# Redesigning a minibinder against the exodeoxyribonuclease 7 small subunit

The target was the bacterial exodeoxyribonuclease 7 small subunit.

Target sequence: MAKQKILDFEAALRRLEEIVASLEGENESLEKSLTLFEEGVKLTETLRSHLDTAEQRIQVLMKDADGKMSAKDFEG

Starting binder sequence: SDEEEELEEELKKKKPAVLALIDAAISLYESVAEARKNEDEEEDDEEVKKKLKKSAKPLLEIAKQLKELYELFLKLLEEIEKEEQ

Predicted starting complex, target first:
């Protein structure tokens, strides 16, 4: 689970590098440039949601650690 | 544990900076979208492309910062799980 999301971050970084390179060396039409930029924003938003999910999981586990001195029994 | 507490402190320092970068990226996107709407009627395509180019590099930096912060979250999760064992 967590390693798959790291792979998503790495894939997004590679794609964003491609998007930046395409916009810098620009022979693309305006329509294509707008589509590339929109893709870049959506990639960033997806990565933000991964961060939000991780933060929520930490908060749940921190609450469980405080209230679950018997968490070993629960898992076992 | 000491490791867990150090990771929490680092996250508390880095999270506000990353959220500020995200807010800046959203503002840049909204500015480009608004400029595109107005400039489609009067502005040259090359000027819009320059604005998109300037806005794209911050998106890449934001993604790098998000990855670093996510890795810190994963380390904290591992430390919590080690103490549960």
């Amino acid at each position: 689970m967590a390693k798959q999301k790291i792979l998503d971050f790495e894939a997004a970084l590679r794609r964003l590098e491609e998007i930046v390179a395409s916009l810098e060396g620009e022979n693309e039409s305006l329509e294509k440039s707008l589509t590339l930029f929109e893709e870049g924003v959506k990639l960033t938003e997806t990565l933000r949601s991964h961060l939000d999910t991780a933060e929520q999981r930490i908060q749940v586990l921190m609450k469980d650690a405080d209230g679950k001195m018997s968490a070993k029994d629960f898992e076992g | 544990s000491d490791e867990e507490e150090e990771l929490e402190e680092e996250l508390k320092k880095k999270k506000p900076a990353v959220l500020a970068l995200i807010d800046a990226a959203i503002s840049l996107y909204e500015s480009v979208a608004e400029a595109r709407k107005n400039e489609d009627e009067e502005e040259d395509d090359e000027e819009v492309k320059k604005k998109l180019k300037k806005s794209a590099k911050p998106l890449l930096e934001i993604a790098k910062q998000l990855k670093e912060l996510y890795e810190l979250f994963l380390k904290l999760l591992e430390e919590i799980e080690k103490e549960e064992q």

Every structure and outcome here was predicted by computer, with nothing measured in the lab.

## 1. p.Leu77Arg

The first mutant changed Leu77, on the binder's second helix, which lay against target Arg57 and Ile58. In predicted binding, p.Leu77Arg was a wash, and the starting design was retained. The arginine reached target Leu61 but brought its positive charge near target Arg57, so the new packing may have been offset by repulsion.

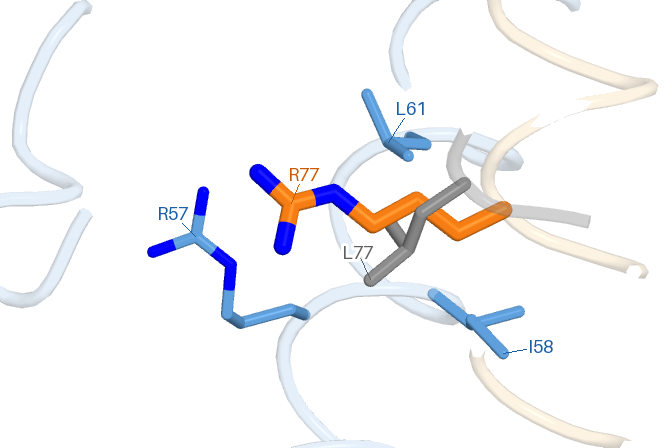
The p.Leu77Arg change, old side chain gray and new orange, with target Arg57, Ile58 and Leu61 in blue. Dashes in these pictures mark polar contacts in a single prediction; the text counts only contacts that most of the models share.

## 2. p.Asp45Leu, p.Lys49Tyr and p.Lys57Asn

Binder Asp45 and Lys49 both touched target Leu30, with Lys49 also hydrogen-bonding to the backbone of target Glu28, while binder Lys57 formed a salt bridge with target Glu24. With all three replaced, computed affinity declined relative to the starting design. The mutant could not be placed reliably on the target. Losing those polar links is a plausible cause, though no one change can be blamed.

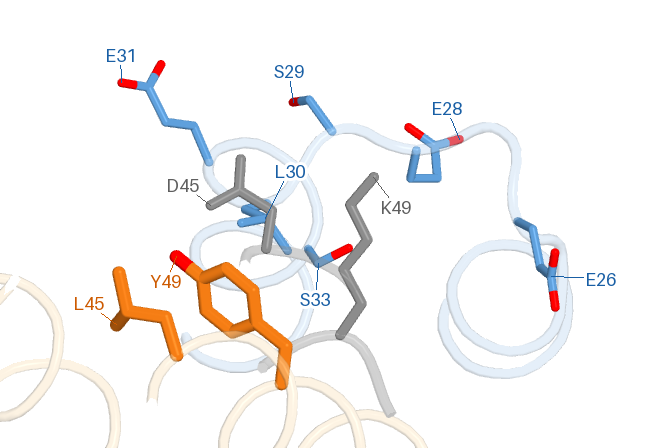
The p.Lys49Tyr and p.Asp45Leu changes near target Glu28, Ser29, Leu30 and Glu31.

## 3. p.Lys15Asp, p.Lys49Gln and p.Leu69His

Lys15, on the binder's first helix, paired with target Glu55, binder Lys49 held the target's Glu28 backbone, and binder Leu69 met target Leu51. The triple mutant was predicted to underperform the starting design, and its position was too uncertain to read contacts from. An acid facing a glutamate could have hurt, as could either of the other changes.

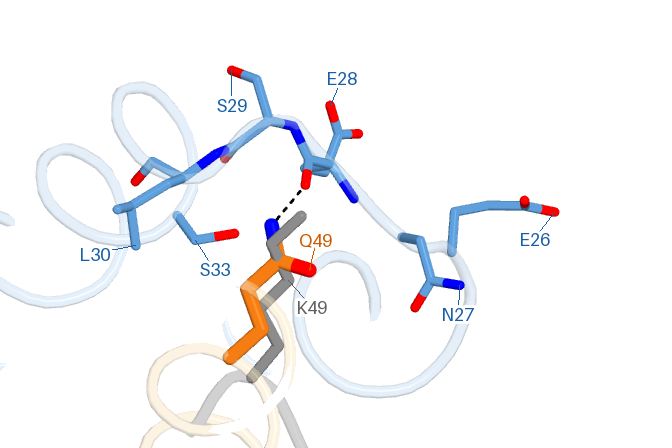
The p.Lys49Gln change beside target Asn27, Glu28, Ser29 and Leu30.

## 4. p.Ser55Gly

Binder Ser55 rested against the ring of target Phe37. As a result of p.Ser55Gly, predicted affinity increased, and this became the best design so far. The glycine only grazed the ring, which gained a contact with binder Leu28. Glycine usually costs helix stability, but here removing the side chain may have let the phenylalanine settle between the binder's helices.

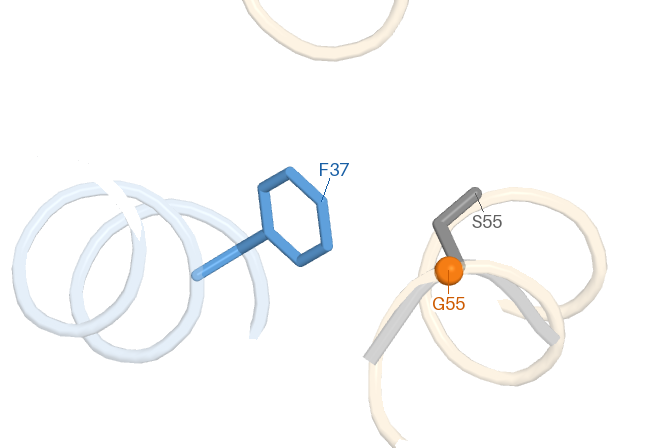
The p.Ser55Gly change next to target Phe37.

## 5. p.Leu59Asp

One turn along, binder Leu59 covered target Phe37, Gly40 and Val41. Against the best design so far, p.Leu59Asp was a large loss in predicted binding. No dependable arrangement of the complex emerged. The likely trouble was burying a carboxylate against a nonpolar patch that offered nothing to replace its water.

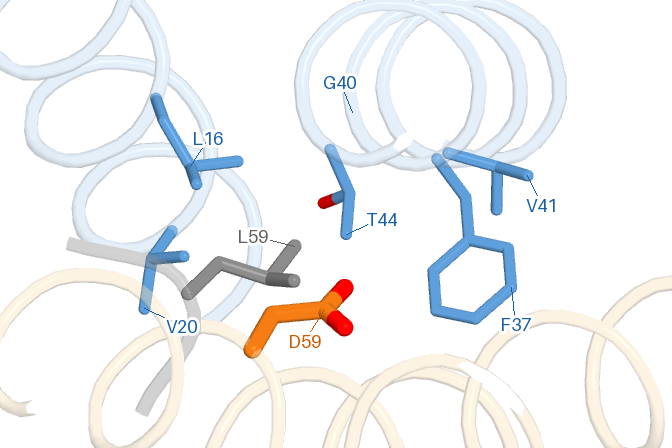
The p.Leu59Asp change among target Leu16, Val20, Phe37, Gly40, Val41 and Thr44.

## 6. p.Glu5Arg

Binder Glu5 had no consistent contact with the target. In silico, the p.Glu5Arg mutant's affinity was on par with the best design so far, and the change was not kept. The arginine found no steady partner either, which probably explains why reversing the charge mattered so little, although binder Arg36 picked up a contact with target Glu31.

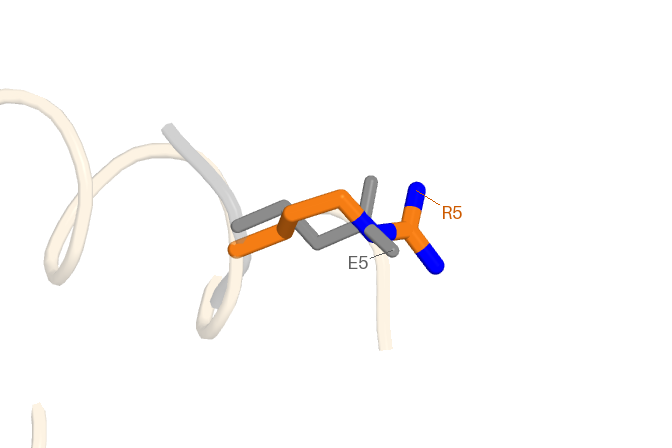
The p.Glu5Arg change, with no target residue near enough to draw.

## 7. p.Leu66Ala, p.Phe73Met and p.Leu77Arg

Binder Leu66 touched target Phe9, Leu47 and Arg48; binder Phe73 touched target Leu51, Ala54, Glu55 and Ile58; and binder Leu77 now touched target Ile58 and Leu61. Carrying all three changes, the binder outperformed the best design so far in modelled binding and replaced it.

Ala66 and Met73 kept their predecessors' partners except target Arg48 and Glu55, respectively. Binder Arg77 lay along target Leu61 and, despite the like charge, Arg57, while binder Ile80 and Glu81 also reached that leucine. Less bulk may have let the helices seat better. The arginine alone had been neutral in the starting design, but the credit here cannot be apportioned.

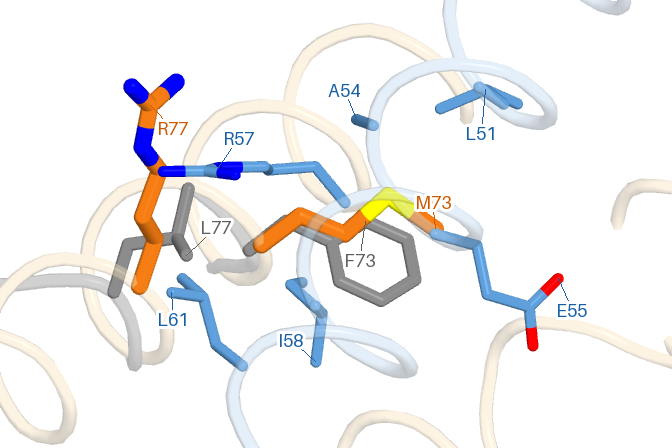
The p.Phe73Met and p.Leu77Arg changes along target Leu51, Ala54, Glu55, Arg57, Ile58 and Leu61.

## 8. p.Lys57Leu

Binder Lys57 still made its salt bridge with target Glu24. With p.Lys57Leu, predicted affinity decreased. The leucine only brushed the glutamate, and contacts shifted around binder Leu60 and Ala63. The lost charge pair is the simplest explanation, and it also fits the earlier mutant with asparagine here.

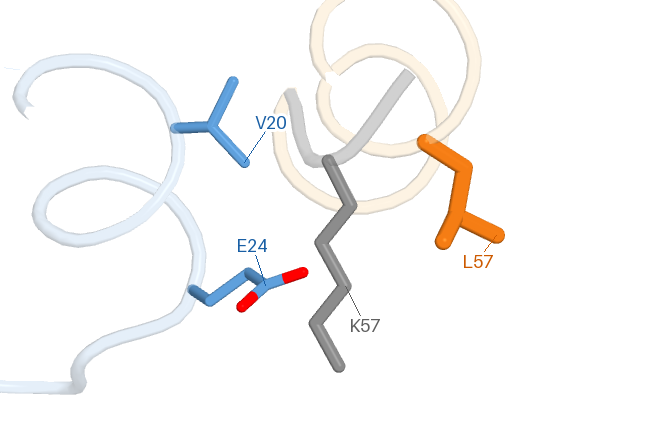
The p.Lys57Leu change opposite target Val20 and Glu24.

## 9. p.Lys67Asp

Binder Lys67 stretched across target Phe9 and Glu10. Compared with the best design so far, the computed outcome for p.Lys67Asp was a heavy loss. The aspartate touched target Leu13 instead. It was probably too short to reproduce the lysine's packing, and its negative charge would be unwelcome near target Glu10.

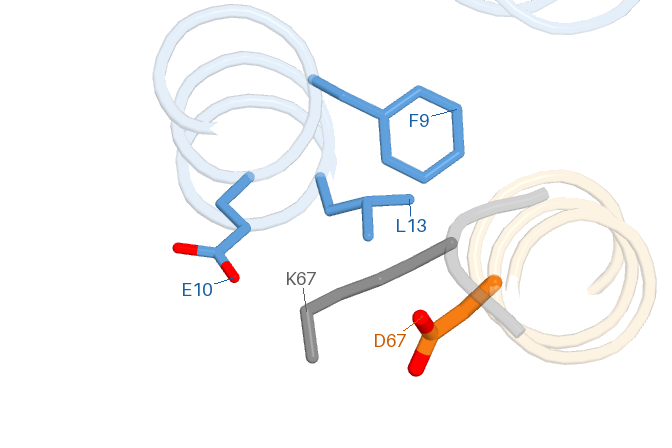
The p.Lys67Asp change with target Phe9, Glu10 and Leu13.

## 10. p.Leu60Tyr

Binder Leu60 sat against target Leu16 and Glu17. The p.Leu60Tyr mutant's modelled affinity fell below that of the best design so far. The tyrosine kept both partners and added target Leu13, so its own contacts do not explain the decline. Its bulk may have nudged the binder, whose Glu46 now lay near the like-charged target Glu26.

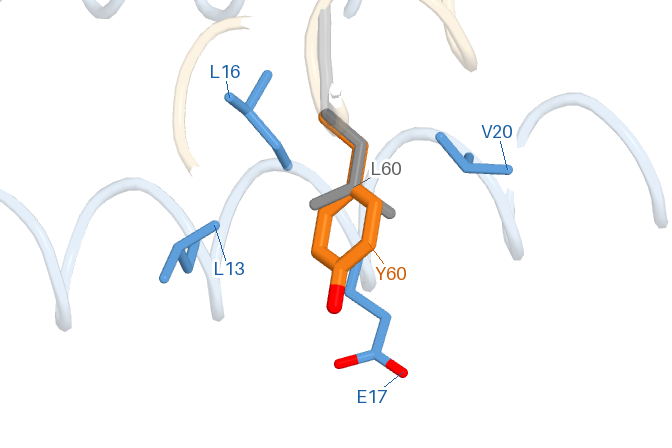
The p.Leu60Tyr change against target Leu13, Leu16, Glu17 and Val20.

## 11. p.Tyr70Met

Binder Tyr70 spanned target Lys5, Ile6 and Phe9 on one side and Leu51 and Ala54 on the other. The binder carrying p.Tyr70Met was predicted to outperform the best design so far, and the change was carried forward.

The methionine gave up target Lys5 and Ile6, kept the rest and added His50. On the first helix, binder Lys15, Ile22 and Ile26 gained target Asp52, Thr44 and Val41, respectively, while binder Leu60 and Ala63 lost some contacts. A slimmer, flexible side chain may have allowed that first helix to engage more fully.

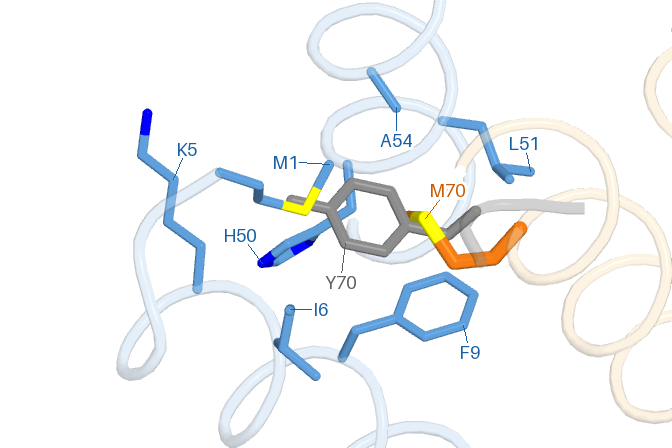
The p.Tyr70Met change amid target Lys5, Ile6, Phe9, His50, Leu51 and Ala54.

## 12. p.Ala63Leu

Binder Ala63 now contacted target Leu16. As a result of p.Ala63Leu, predicted affinity dropped sharply, and the binder's placement became uncertain. The helices probably approach so closely here that a methyl group fits where a leucine would push them apart.

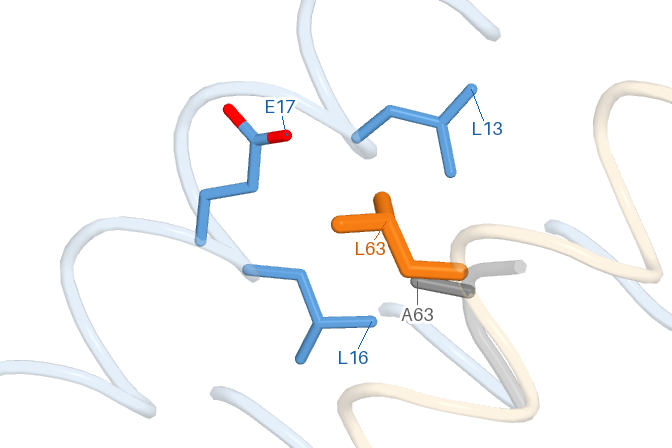
The p.Ala63Leu change facing target Leu13, Leu16 and Glu17.

## 13. p.Lys15Gly, p.Asp45Gln and p.Lys53Arg

Binder Lys15 formed salt bridges with target Asp52 and Glu55, binder Asp45 touched target Leu30, and binder Lys53 leaned on target Glu24. Together, the changes were a large predicted loss against the best design so far, with no trustworthy structure to inspect. Glycine cannot make those salt bridges and may have loosened the helix, but its effect was not tested separately.

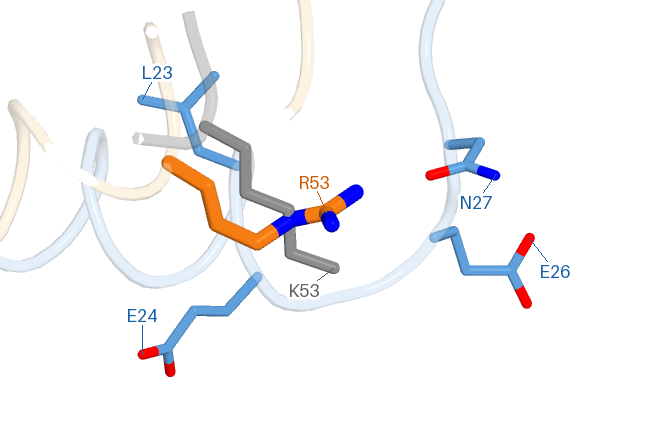
The p.Lys53Arg change near target Leu23, Glu24, Glu26 and Asn27.

## 14. p.Leu52Phe, p.Leu60Tyr and p.Leu69Phe

Three binder leucines became aromatic: Leu52, which touched target Ser33, Leu34 and Phe37; Leu60, now against target Val20; and Leu69, against target Leu51. In silico, affinity declined steeply from the best design so far. The complex could not be modelled with confidence. Overcrowding seems likely, and tyrosine at position 60 had already fared poorly alone, though the phenylalanines' share is unknown.

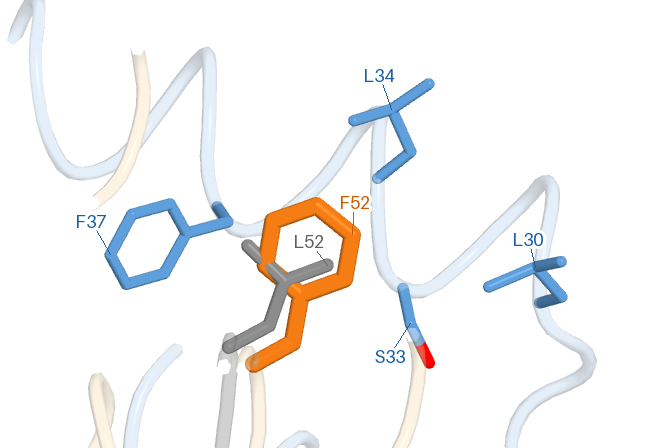
The p.Leu52Phe change beside target Leu30, Ser33, Leu34 and Phe37.

## 15. p.Glu8Gln

Binder Glu8 lay against target Met62. The binder carrying p.Glu8Gln matched the best design so far in predicted binding and was set aside. Glutamine preserved the contact, suggesting that it did not depend on the charge.

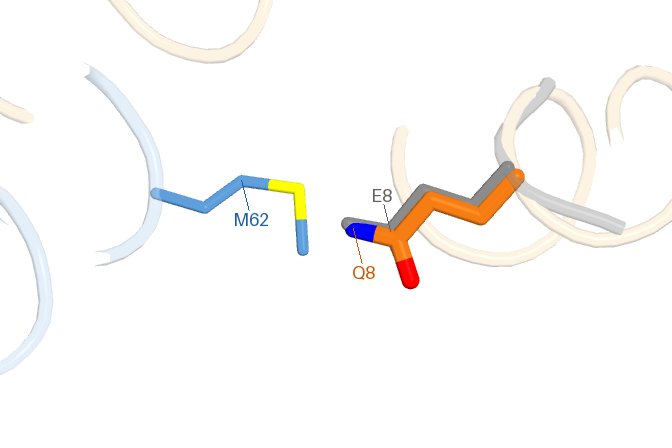
The p.Glu8Gln change next to target Met62.

## 16. p.Glu8Val

The same binder glutamate, beside target Met62, was next changed to valine. Predicted affinity held, and the best design so far stayed as it was. Valine also touched the methionine. With acidic, neutral polar and hydrophobic side chains faring alike, this position appeared to contribute little.

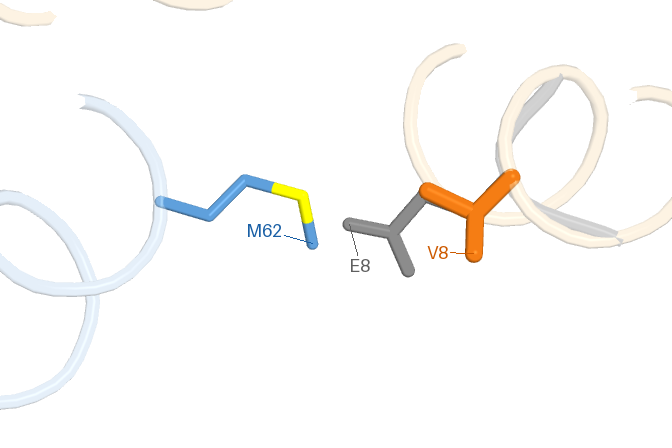
The p.Glu8Val change next to target Met62.

## 17. p.Ile80Met

Near the binder's C-terminus, Ile80 touched target Leu61 and Met62. Relative to the best design so far, p.Ile80Met was a large loss in computed binding. The methionine kept both partners; elsewhere, binder Ile26 lost target Val41 while the second helix gained contacts. These shifts do not account for so large an effect, though isoleucine's stiffer, branched shape may matter.

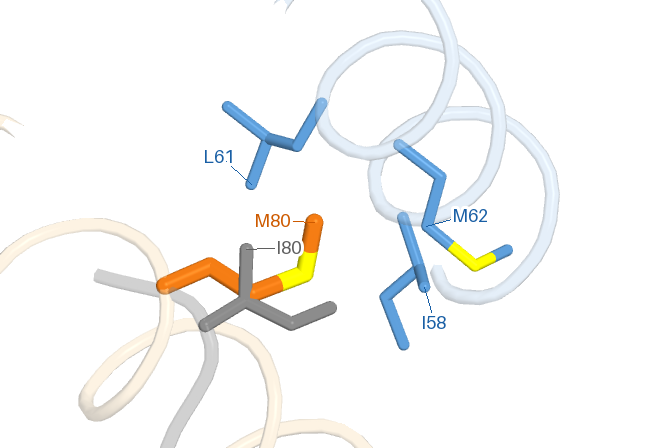
The p.Ile80Met change with target Ile58, Leu61 and Met62.

## 18. p.Lys15Arg, p.Tyr29Leu and p.Met73Leu

Binder Lys15 paired with target Asp52 and Glu55. Binder Tyr29 touched target Phe37, Glu38 and Val41, hydrogen-bonding to the glutamate, and binder Met73 covered target Leu51, Ala54, Glu55 and Ile58. The triple mutant's predicted affinity was lower than that of the best design so far.

Arg15 preserved the salt bridges, but Leu29 lacked the hydrogen bond and Leu73 no longer reached target Leu51 or Ala54. A salt bridge from binder Arg36 to target Glu31 also disappeared. Any of these losses could have contributed.

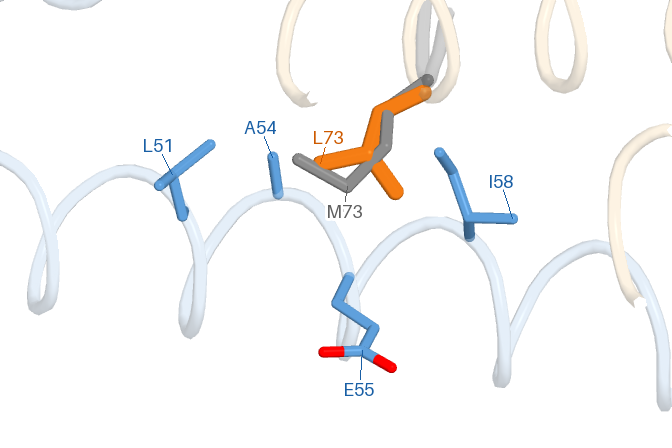
The p.Met73Leu change along target Leu51, Ala54, Glu55 and Ile58.

## 19. p.Leu19Asp

Binder Leu19 rested against target Arg48. With p.Leu19Asp, the binder was predicted to outperform the best design so far, and the change was kept. The aspartate formed a salt bridge with the arginine, which apparently outweighed its closeness to the negative target Asp52. Packing also shifted elsewhere, with binder Lys15 reaching target Leu51 and binder Leu59 reaching target Val41.

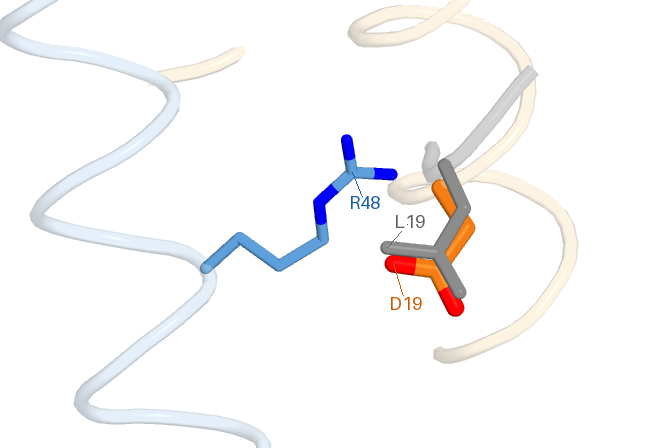
The p.Leu19Asp change opposite target Arg48.

## The final design and what the target wants

The best design overall carried p.Leu19Asp, p.Ser55Gly, p.Leu66Ala, p.Tyr70Met, p.Phe73Met and p.Leu77Arg. Its predicted binding was far better than the starting design's, and its interface was modelled with confidence.

Final binder sequence: SDEEEELEEELKKKKPAVDALIDAAISLYESVAEARKNEDEEEDDEEVKKKLKKGAKPLLEIAKQAKELMELMLKLREEIEKEEQ

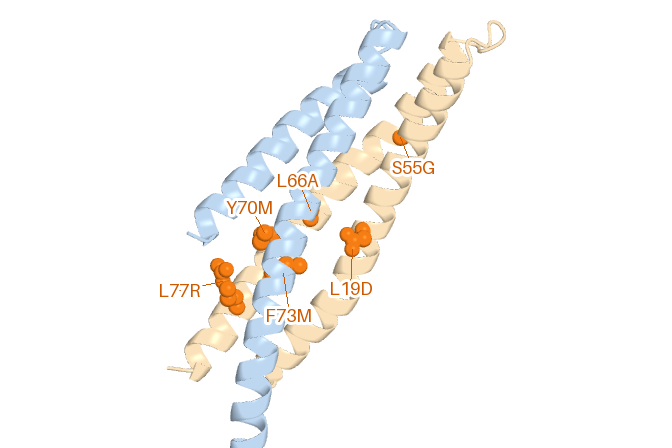
The whole final complex, target pale blue and binder pale orange, with side chains that differ from the start as orange spheres.

The predictions favored a closely fitted, nonpolar face along the binder's second helix. Binder Leu52 and Leu59 flanked target Phe37, binder Leu60 met target Leu13 and Leu16, binder Met70 and Met73 covered target Leu51 and Ala54, and binder Ile80 met target Leu61 and Met62. Smaller side chains often did better: glycine over serine at position 55, alanine over leucine at 63, leucine over tyrosine at 60 and methionine over tyrosine at 70. Binder Ala66, Met73 and Arg77 were favored as a set.

Around that core, the predictions favored complementary charges: binder Asp19 opposite target Arg48, binder Lys57 opposite target Glu24, and binder Lys67 beside target Glu10. The polar links made by binder Lys15, Tyr29 and Lys49 also looked worth keeping, though those residues were changed only in combination. Binder positions 5 and 8 tolerated what was tried. The predictions argued most strongly against an acid at position 59 or 67, a large side chain at 63, methionine at 80, and the combined changes that put aromatic rings at 52, 60 and 69 or altered 15, 45 and 53 together.